# Side-chain replacements in a nanobody against a TetR family regulator

The target is a bacterial transcriptional regulator of the TetR family.

Target sequence: MTWVAERLLSRVDKAADGIASPLAALEAIFMTHIDFVAQHPGAPRMIFGELQRGGDTAPKRMVQTLIRQYGERLHRLLEAGKTQGELDPALDTEAAATLFIGTIQGLVMQSLLAGDVAGIRRDAPRVFAIYRRGIGRTL

Starting nanobody, numbered sequentially along the chain: DVQLVESGGGLVQPGGSLRLSCAASESISSFKLMAWYRQGPGEQRELVAVIKSDGTTSYADSVKGRFTISRDNAKNMVYLLMSNLRPEDTAVYYCNRNWLGPWGQGTQVTVSS

Computed backbone of the complex, before any changes:
């Protein structure tokens, strides 16, 4: 769990590195996360198994910490996007971050159920296009 | 973690010039871009200037033609040359390579008569 969390957050930080547009950084993070899952399909299975366990376990707490730290990064980018004029200035940033993470989790779940990890890479750009329209300015 | 130290700010009269410096704790030669940001009193942080690894630059409209960003990979430095300064340029200036931070303390630029 620690290895997976550190690797994913490192990939997220690297994906945002060198991108001036907050919206472009959000897209890069989304695609990088999808690629990470495609390269490490065992990691989602392990996380899902831990979330189904009863009680408060150390692995479950680590997943909760990962989601919080991930969400903090998304919050910073979403707020920057509002300030830079790329995103709807009235955007509910917390809801947008939740939707971002939830969308990835849903795509991952669907790929595990279908046994089609390659499909997640094909679907990710199309799904992100809908998300981007939902958070963007009406112009 | 890369630490960034901004310097070169100060009090200057309208129409004056300043050069800001950004010293990085690690080599900047591998970074895809470096940028300057600023945050005025009661304002949110805004992007001011970008320099990419290929030398391409871009600027906010409010500073275009007055500010020049540059980098010196050998000295591990990024610069912002500010000319024809206006009171609206008063801010704390930060350098970074993304919006995520961490942020340095910045350097204060005050443009006042």
């Amino acid at each position: 769990m620690t290895w997976v969390a550190e690797r994913l957050l490192s990939r997220v930080d690297k994906a945002a590195d060198g991108i001036a547009s907050p919206l472009a950084a959000l897209e890069a993070i989304f695609m990088t996360h999808i690629d990470f899952v495609a390269q490490h399909p065992g990691a989602p299975r392990m996380i899902f198994g831990e979330l189904q366990r009863g009680g408060d376990t150390a692995p479950k707490r680590m997943v909760q910490t990962l989601i919080r730290q991930y969400g903090e990064r998304l919050h910073r980018l979403l707020e920057a996007g509002k300030t830079q004029g790329e995103l709807d200035p009235a955007l509910d940033t917390e809801a947008a971050a939740t939707l971002f993470i939830g969308t990835i989790q849903g795509l991952v779940m669907q790929s595990l159920l279908a046994g089609d990890v390659a499909g997640i890479r094909r679907d990710a750009p199309r799904v992100f296009a809908i998300y981007r329209r939902g958070i963007g300015r009406t112009l | 973690d890369v630490q960034l130290v901004e310097s070169g700010g100060g009090l200057v009269q309208p129409g004056g010039s300043l050069r800001l410096s950004c010293a990085a704790s690690e080599s900047i030669s591998s970074f895809k871009l470096m940028a300057w940001y600023r945050q005025g009193p009661g304002e949110q942080r805004e992007l001011v200037a970008v320099i990419k690894s290929d030398g391409t630059t871009s600027y906010a409209d409010s500073v275009k033609g007055r500010f020049t960003i540059s980098r010196d990979n050998a000295k591990n430095m990024v610069y912002l040359l500010m000319s024809n300064l206006r009171p609206e340029d008063t801010a704390v200036y930060y350098c970074n390579r993304n919006w995520l931070g961490p942020w340095g303390q910045g350097t204060q630029v005050t443009v006042s008569s």

All structures and binding effects here were predicted by computation, and none was measured.

## Trial 1

Changing the binder's Leu33 to Pro and Leu100 to Lys made the modelled interface deteriorate. Leu33, in CDR1, had rested on the target's loop at Gly18, Ile19 and Ala20. Leu100, in CDR3, had touched the target's helical residues Ala16, Arg73 and Leu77, with a backbone hydrogen bond to Arg76. The variant had no reliable placement, perhaps because lysine brought positive charge near the arginines or proline distorted CDR1.

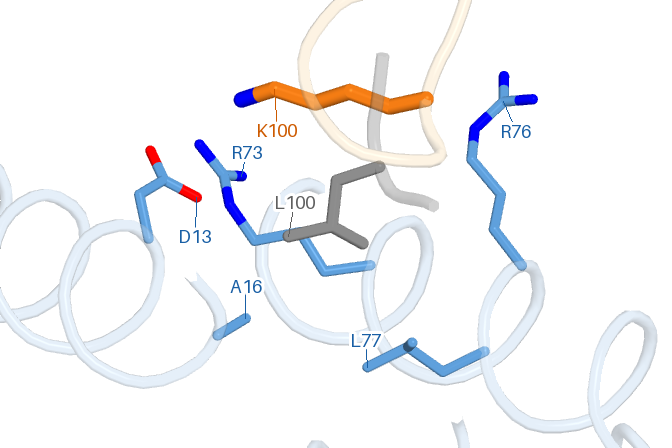
Leu100 to Lys near target Ala16, Arg73, Arg76 and Leu77, with the old side chain gray, the new one orange and target residues blue. Dashes in these pictures mark polar contacts in a single prediction; a bond that most other predictions lack is treated as absent in the text.

## Trial 2

Arg97 to Phe with Leu100 to Ala underperformed in silico. The binder's Arg97, in CDR3, had formed a salt bridge with target Asp17 and a backbone hydrogen bond with Gly18. Phenylalanine cannot pair with a charge, and alanine offers little hydrophobic surface, so either could explain why no convincing complex emerged.

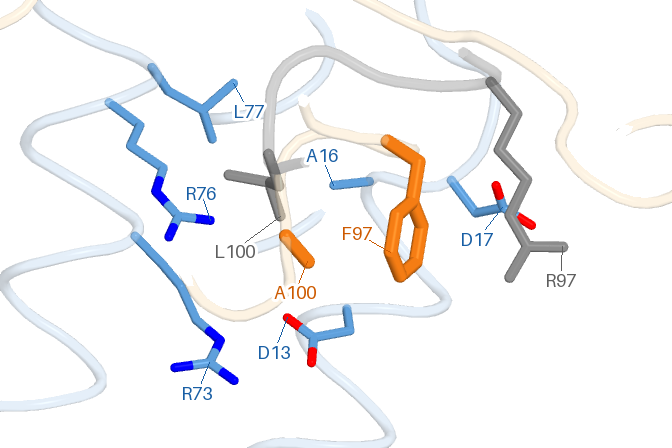
Leu100 to Ala and Arg97 to Phe, beside target Ala16, Asp17, Arg73 and Leu77.

## Trial 3

With Leu33 to Met and Leu100 to Trp, the binder came out behind in the prediction, its position uncertain. Both sites stayed hydrophobic, but tryptophan may have been too bulky for the space beside target Ala16 and Leu77.

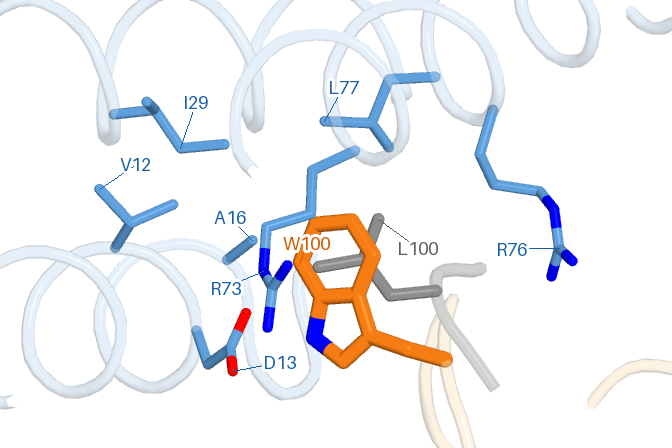
Leu100 to Trp among target Ala16, Ile29, Arg73 and Leu77.

## Trial 4

The modelled interface deteriorated with Asn98 to His and Leu100 to Asp. The binder's Asn98, in CDR3, had only grazed target Ala16 and Asp17. Aspartate, despite the nearby arginines, was plausibly a poor substitute for leucine's nonpolar contact, though no dependable pose was available to confirm this.

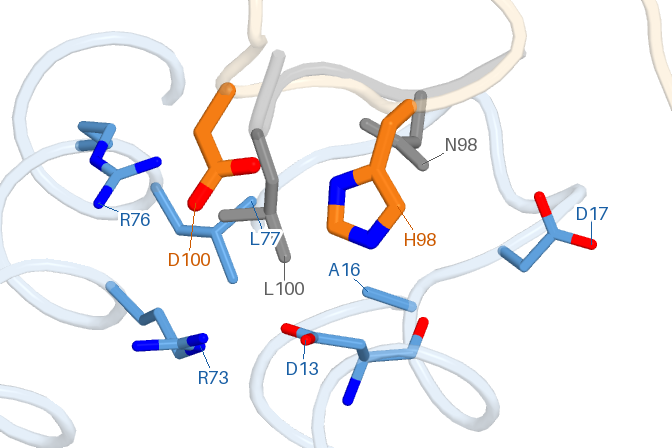
Leu100 to Asp and Asn98 to His, overlaid on the earlier pose near target Ala16, Asp17 and Arg73.

## Trial 5

Leu33 to Arg plus Arg97 to Met underperformed the working design in silico. The pair put a charge against the target's small, nonpolar Gly18 to Ala20 stretch and removed the charged partner of Asp17. Either may have contributed to the unresolved binding mode.

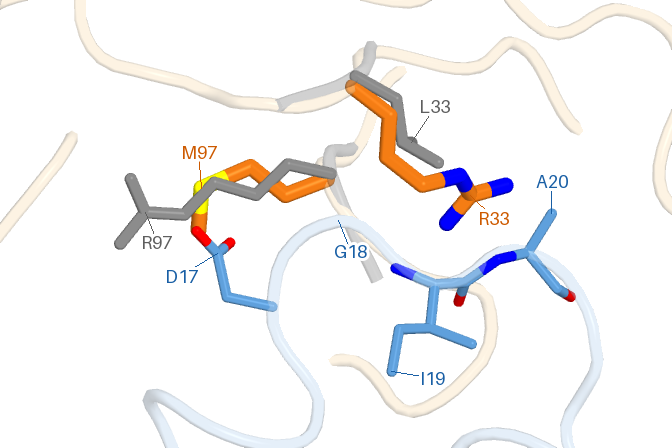
Leu33 to Arg and Arg97 to Met, overlaid on the earlier pose beside target Asp17 through Ala20.

## Trial 6

Leu100 to Phe and Gly101 to Asp came out behind in the prediction, with no trustworthy pose. The binder's Gly101 had made no lasting target contact, but glycine permits unusual backbone shapes, so its loss might have altered CDR3. The ring's own effect could not be separated.

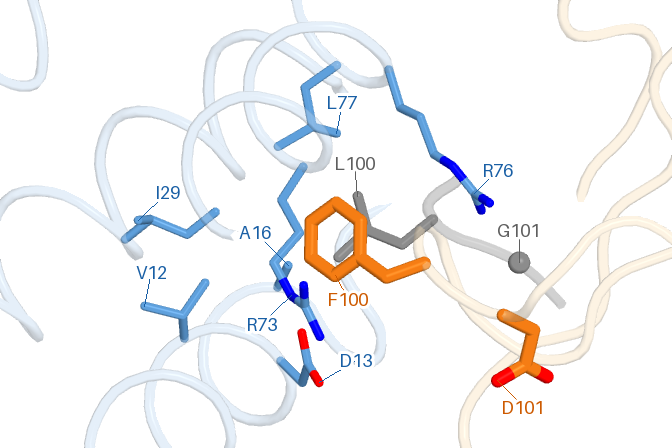
Leu100 to Phe and Gly101 to Asp, with target Ala16, Ile29, Arg73 and Leu77.

## Trial 7

When Leu33 to Tyr was combined with Val50 to Phe, the modelled interface deteriorated. The binder's Val50, in CDR2, had just brushed target Ala20, which Leu33 also touched. Two rings there may have crowded each other, although the placement was too uncertain to tell.

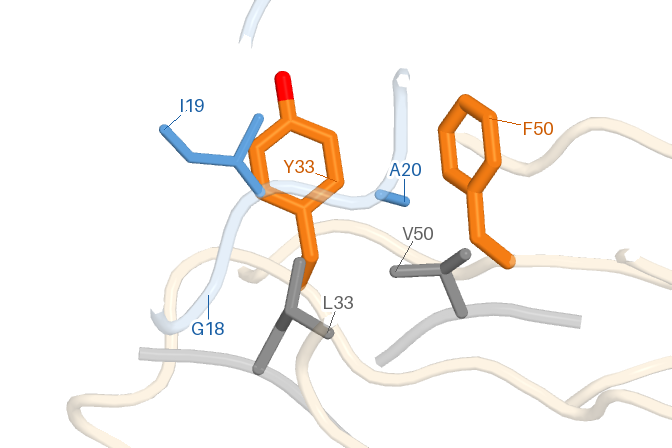
Leu33 to Tyr and Val50 to Phe near target Gly18, Ile19 and Ala20.

## Trial 8

Arg97 to Lys with Trp99 to Glu underperformed in silico. The binder's Trp99, in CDR3, had lain against target Pro22, Ala80 and Gln84 and hydrogen-bonded to the Ala20 backbone. Lysine preserved the charge at 97, so losing the broad indole ring seemed the likelier reason that no clear pose formed.

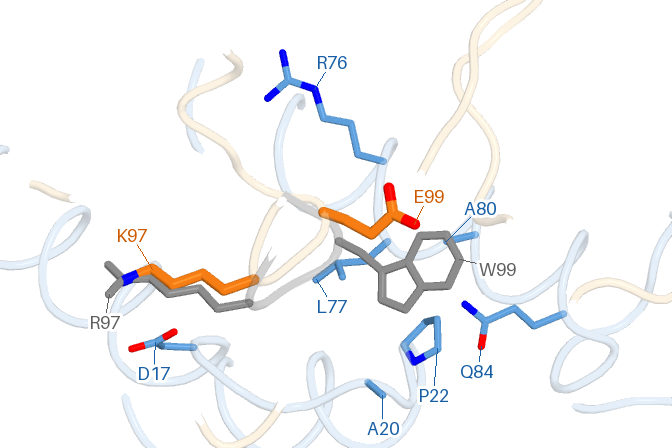
Trp99 to Glu and Arg97 to Lys, near target Asp17, Ala20, Pro22 and Ala80.

## Trial 9

The prediction put Lys32 to Thr with Arg97 to His behind the working design and could not place it reliably. The binder's Lys32, in CDR1, had leaned on target Gly18. Both replacements shortened side chains and reduced positive charge near the target's acidic Asp17, a possible cause.

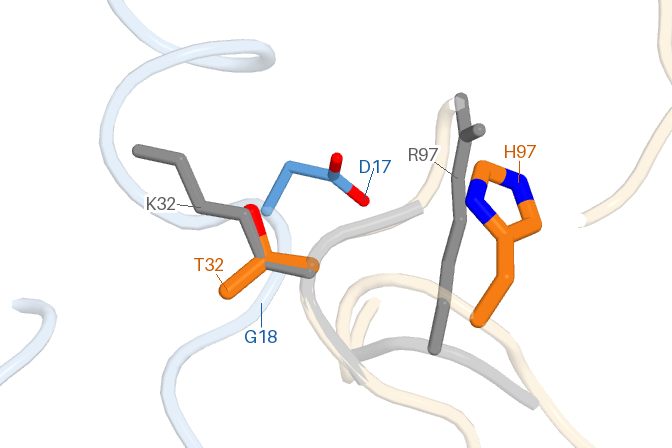
Arg97 to His and Lys32 to Thr, overlaid on the earlier pose at target Asp17 and Gly18.

## Trial 10

Leu33 to Ser and Trp99 to Phe caused the modelled interface to deteriorate, leaving the pose in doubt. Serine offered less surface to the target loop, while phenylalanine lacked the ring NH that tryptophan can donate to a backbone carbonyl. Either loss could have mattered.

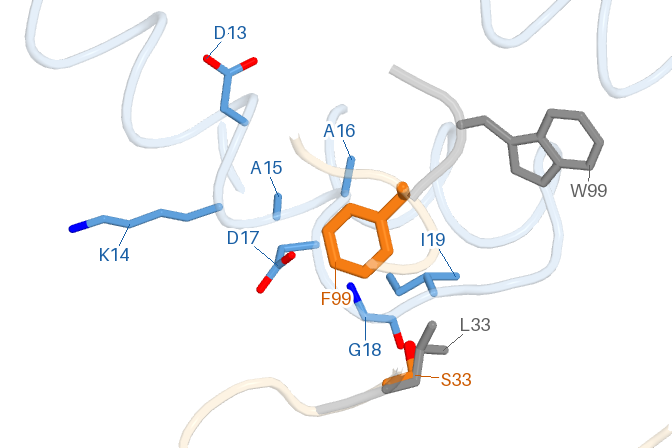
Trp99 to Phe and Leu33 to Ser, overlaid on the earlier pose with target Asp13 through Ile19.

## Trial 11

Leu33 to Phe with Met34 to Val outperformed the starting nanobody in silico. The binder shifted, and Phe33 touched only target Ala20. Neither residue at 34 made steady target contact. The binder's Asn98 gained a hydrogen bond to Asp17, and its framework Leu47 settled against Ala80 and Thr83. In exchange, the backbone bonds from binder Leu47 to target Gln84 and from Arg97 to Gly18 disappeared. The benefit probably came from the overall repositioning, and both replacements entered the working design.

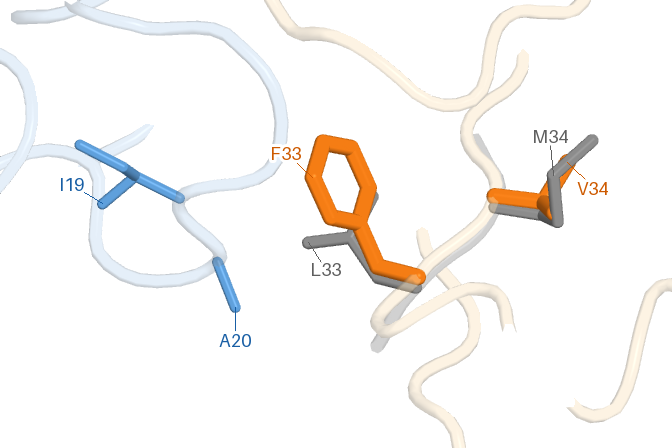
Leu33 to Phe and Met34 to Val beside target Ile19 and Ala20, with the old binder overlaid on the new pose.

## Trial 12

The modelled interface improved greatly with Lys52 to Arg and Leu100 to Phe, and both were kept. In CDR2, Lys52 had hardly reached target Gln84, whereas arginine hydrogen-bonded to it and rested on Ala20. Phe100 retained leucine's contacts and extended to target Asp13, Ile29 and Arg76, apparently filling the space between the helices better. The binder's Arg45 also gained a backbone bond to Arg76, and its Ser58 met Gln84.

Neither replacement could take sole credit. Phe100's different fate in trial 6 might have reflected the accompanying Asp101, the earlier pose or the absence of Arg52.

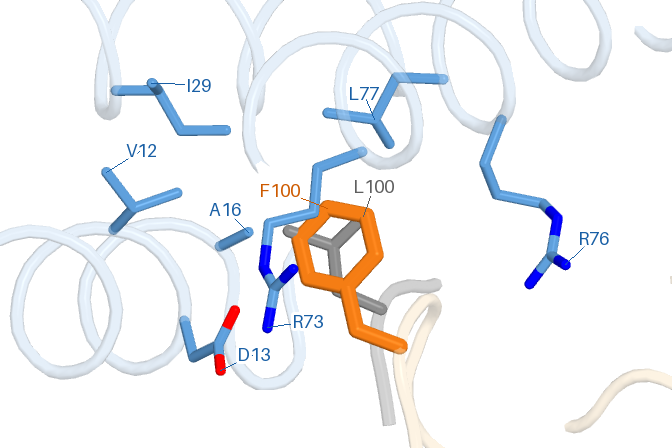
Leu100 to Phe among target Asp13, Ala16, Ile29, Arg73, Arg76 and Leu77.

## Trial 13

Ser58 to Thr and Phe100 to Tyr came out far behind in the prediction, without a credible pose. The binder's Ser58, in CDR2, had sat against target Thr83 and Gln84, where an extra methyl might not fit. Alternatively, tyrosine's hydroxyl may have been unwelcome near the target's nonpolar Ile29 and Leu77.

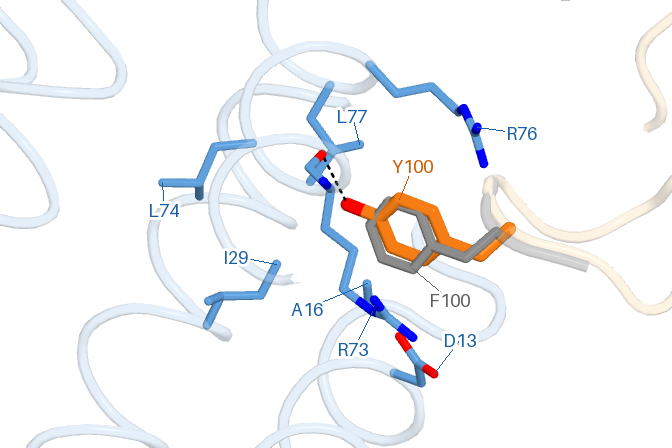
Phe100 to Tyr near target Ile29, Arg73, Leu74 and Leu77.

## Trial 14

Lys32 to Leu together with Phe33 to Ser underperformed heavily in silico. In the working design, both binder residues had touched target Gly18, and Phe33 by then also covered Ile19 and Ala20. No stable arrangement was predicted. As in trial 10, serine may have been too small and polar for this patch.

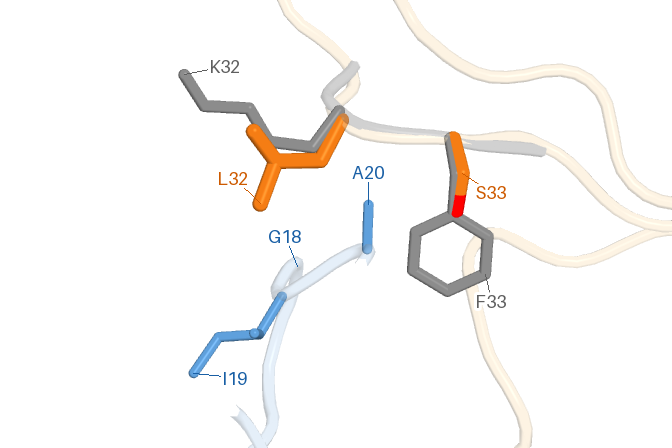
Phe33 to Ser and Lys32 to Leu, overlaid on the earlier pose at target Gly18, Ile19 and Ala20.

## Trial 15

With Arg52 to Tyr and Asn98 to Leu, the modelled interface deteriorated sharply. Tyr52 still touched target Ala20 and hydrogen-bonded to Gln84. Leu98 stayed against Asp17 but lost asparagine's hydrogen bonds to that residue and the Gly18 backbone. The binder's Lys32 and Phe33 also let go of Gly18, and Phe33 of Ile19. This pointed to the lost polar anchor at 98, without clearing Tyr52.

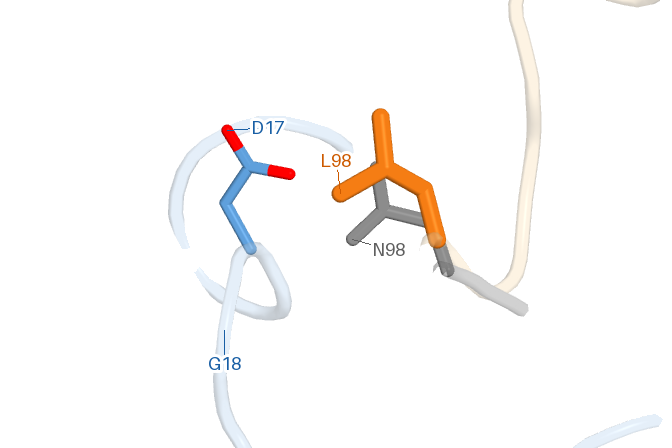
Asn98 to Leu beside target Asp17 and Gly18.

## Trial 16

Phe33 to Met with Tyr59 to Ala came out ahead in the prediction and was retained. Met33 touched only target Ala20, and position 59, in CDR2, remained at the fringe of Thr83. The binder's Arg52 gained contact with Gln84, and its Trp99 with Arg76, but Asn98's hydrogen bond to Asp17 and some peripheral packing were lost. These mixed changes did not clearly explain the gain. Methionine's success here did suggest that Trp100, or the earlier setting, was the problem in trial 3.

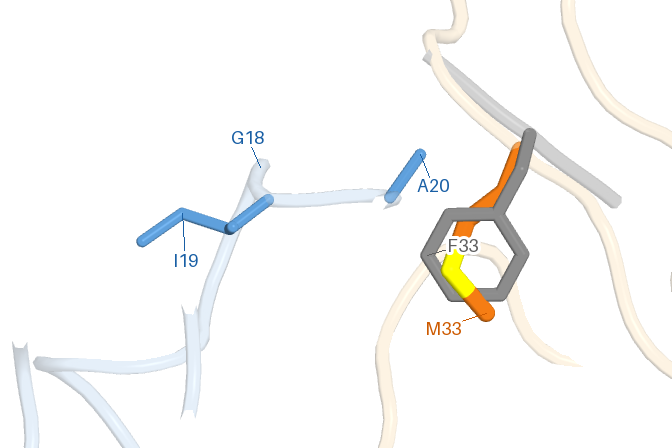
Phe33 to Met near target Gly18, Ile19 and Ala20.

## The resulting design

The best design came from trial 16 and far outperformed the start in silico, with a confidently modelled interface. It carried Leu33 to Met, Met34 to Val, Lys52 to Arg, Tyr59 to Ala and Leu100 to Phe.

Final sequence: DVQLVESGGGLVQPGGSLRLSCAASESISSFKMVAWYRQGPGEQRELVAVIRSDGTTSAADSVKGRFTISRDNAKNMVYLLMSNLRPEDTAVYYCNRNWFGPWGQGTQVTVSS

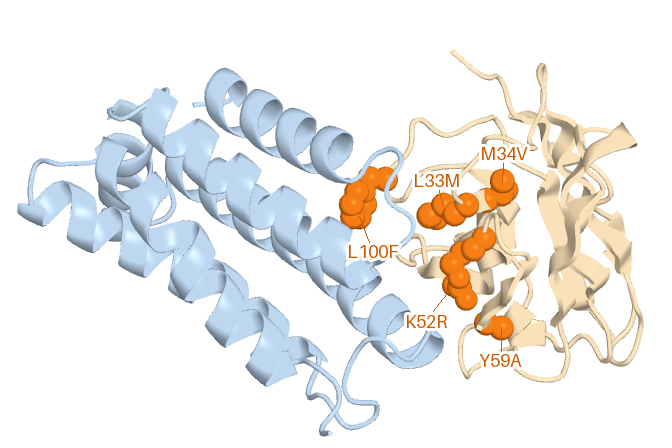
The final complex, with the target pale blue, the binder pale orange and side chains differing from the start as orange spheres.

## What the predictions favor

The predictions favor an aromatic CDR3 against the target's helices: Trp99 across Ala16, Pro22, Arg76, Leu77 and Ala80, and Phe100 against Asp13, Ala16, Arg73 and Leu77. Along the target loop, they favor a small polar Asn98 bonding to the Gly18 backbone, Lys32 beside it, and a hydrophobic Met or Phe at 33 over Ala20. The binder's Arg52 supplies a long hydrogen-bond donor for target Gln84, with little Ser58 alongside. Framework residues Tyr37, Gln44, Arg45 and Leu47 complete the interface along the target helix from Glu72 to Ala80.

Variants fared worse with a charged residue, Ala, Trp or Tyr at binder position 100, with Ser, Pro, Arg or Tyr at 33, or without Asn98 or Trp99. Replacing Arg97 also accompanied losses in the starting pose, although it was not among the final contacts. Because every replacement was tested with a partner, these preferences remain inferences from predicted pairs.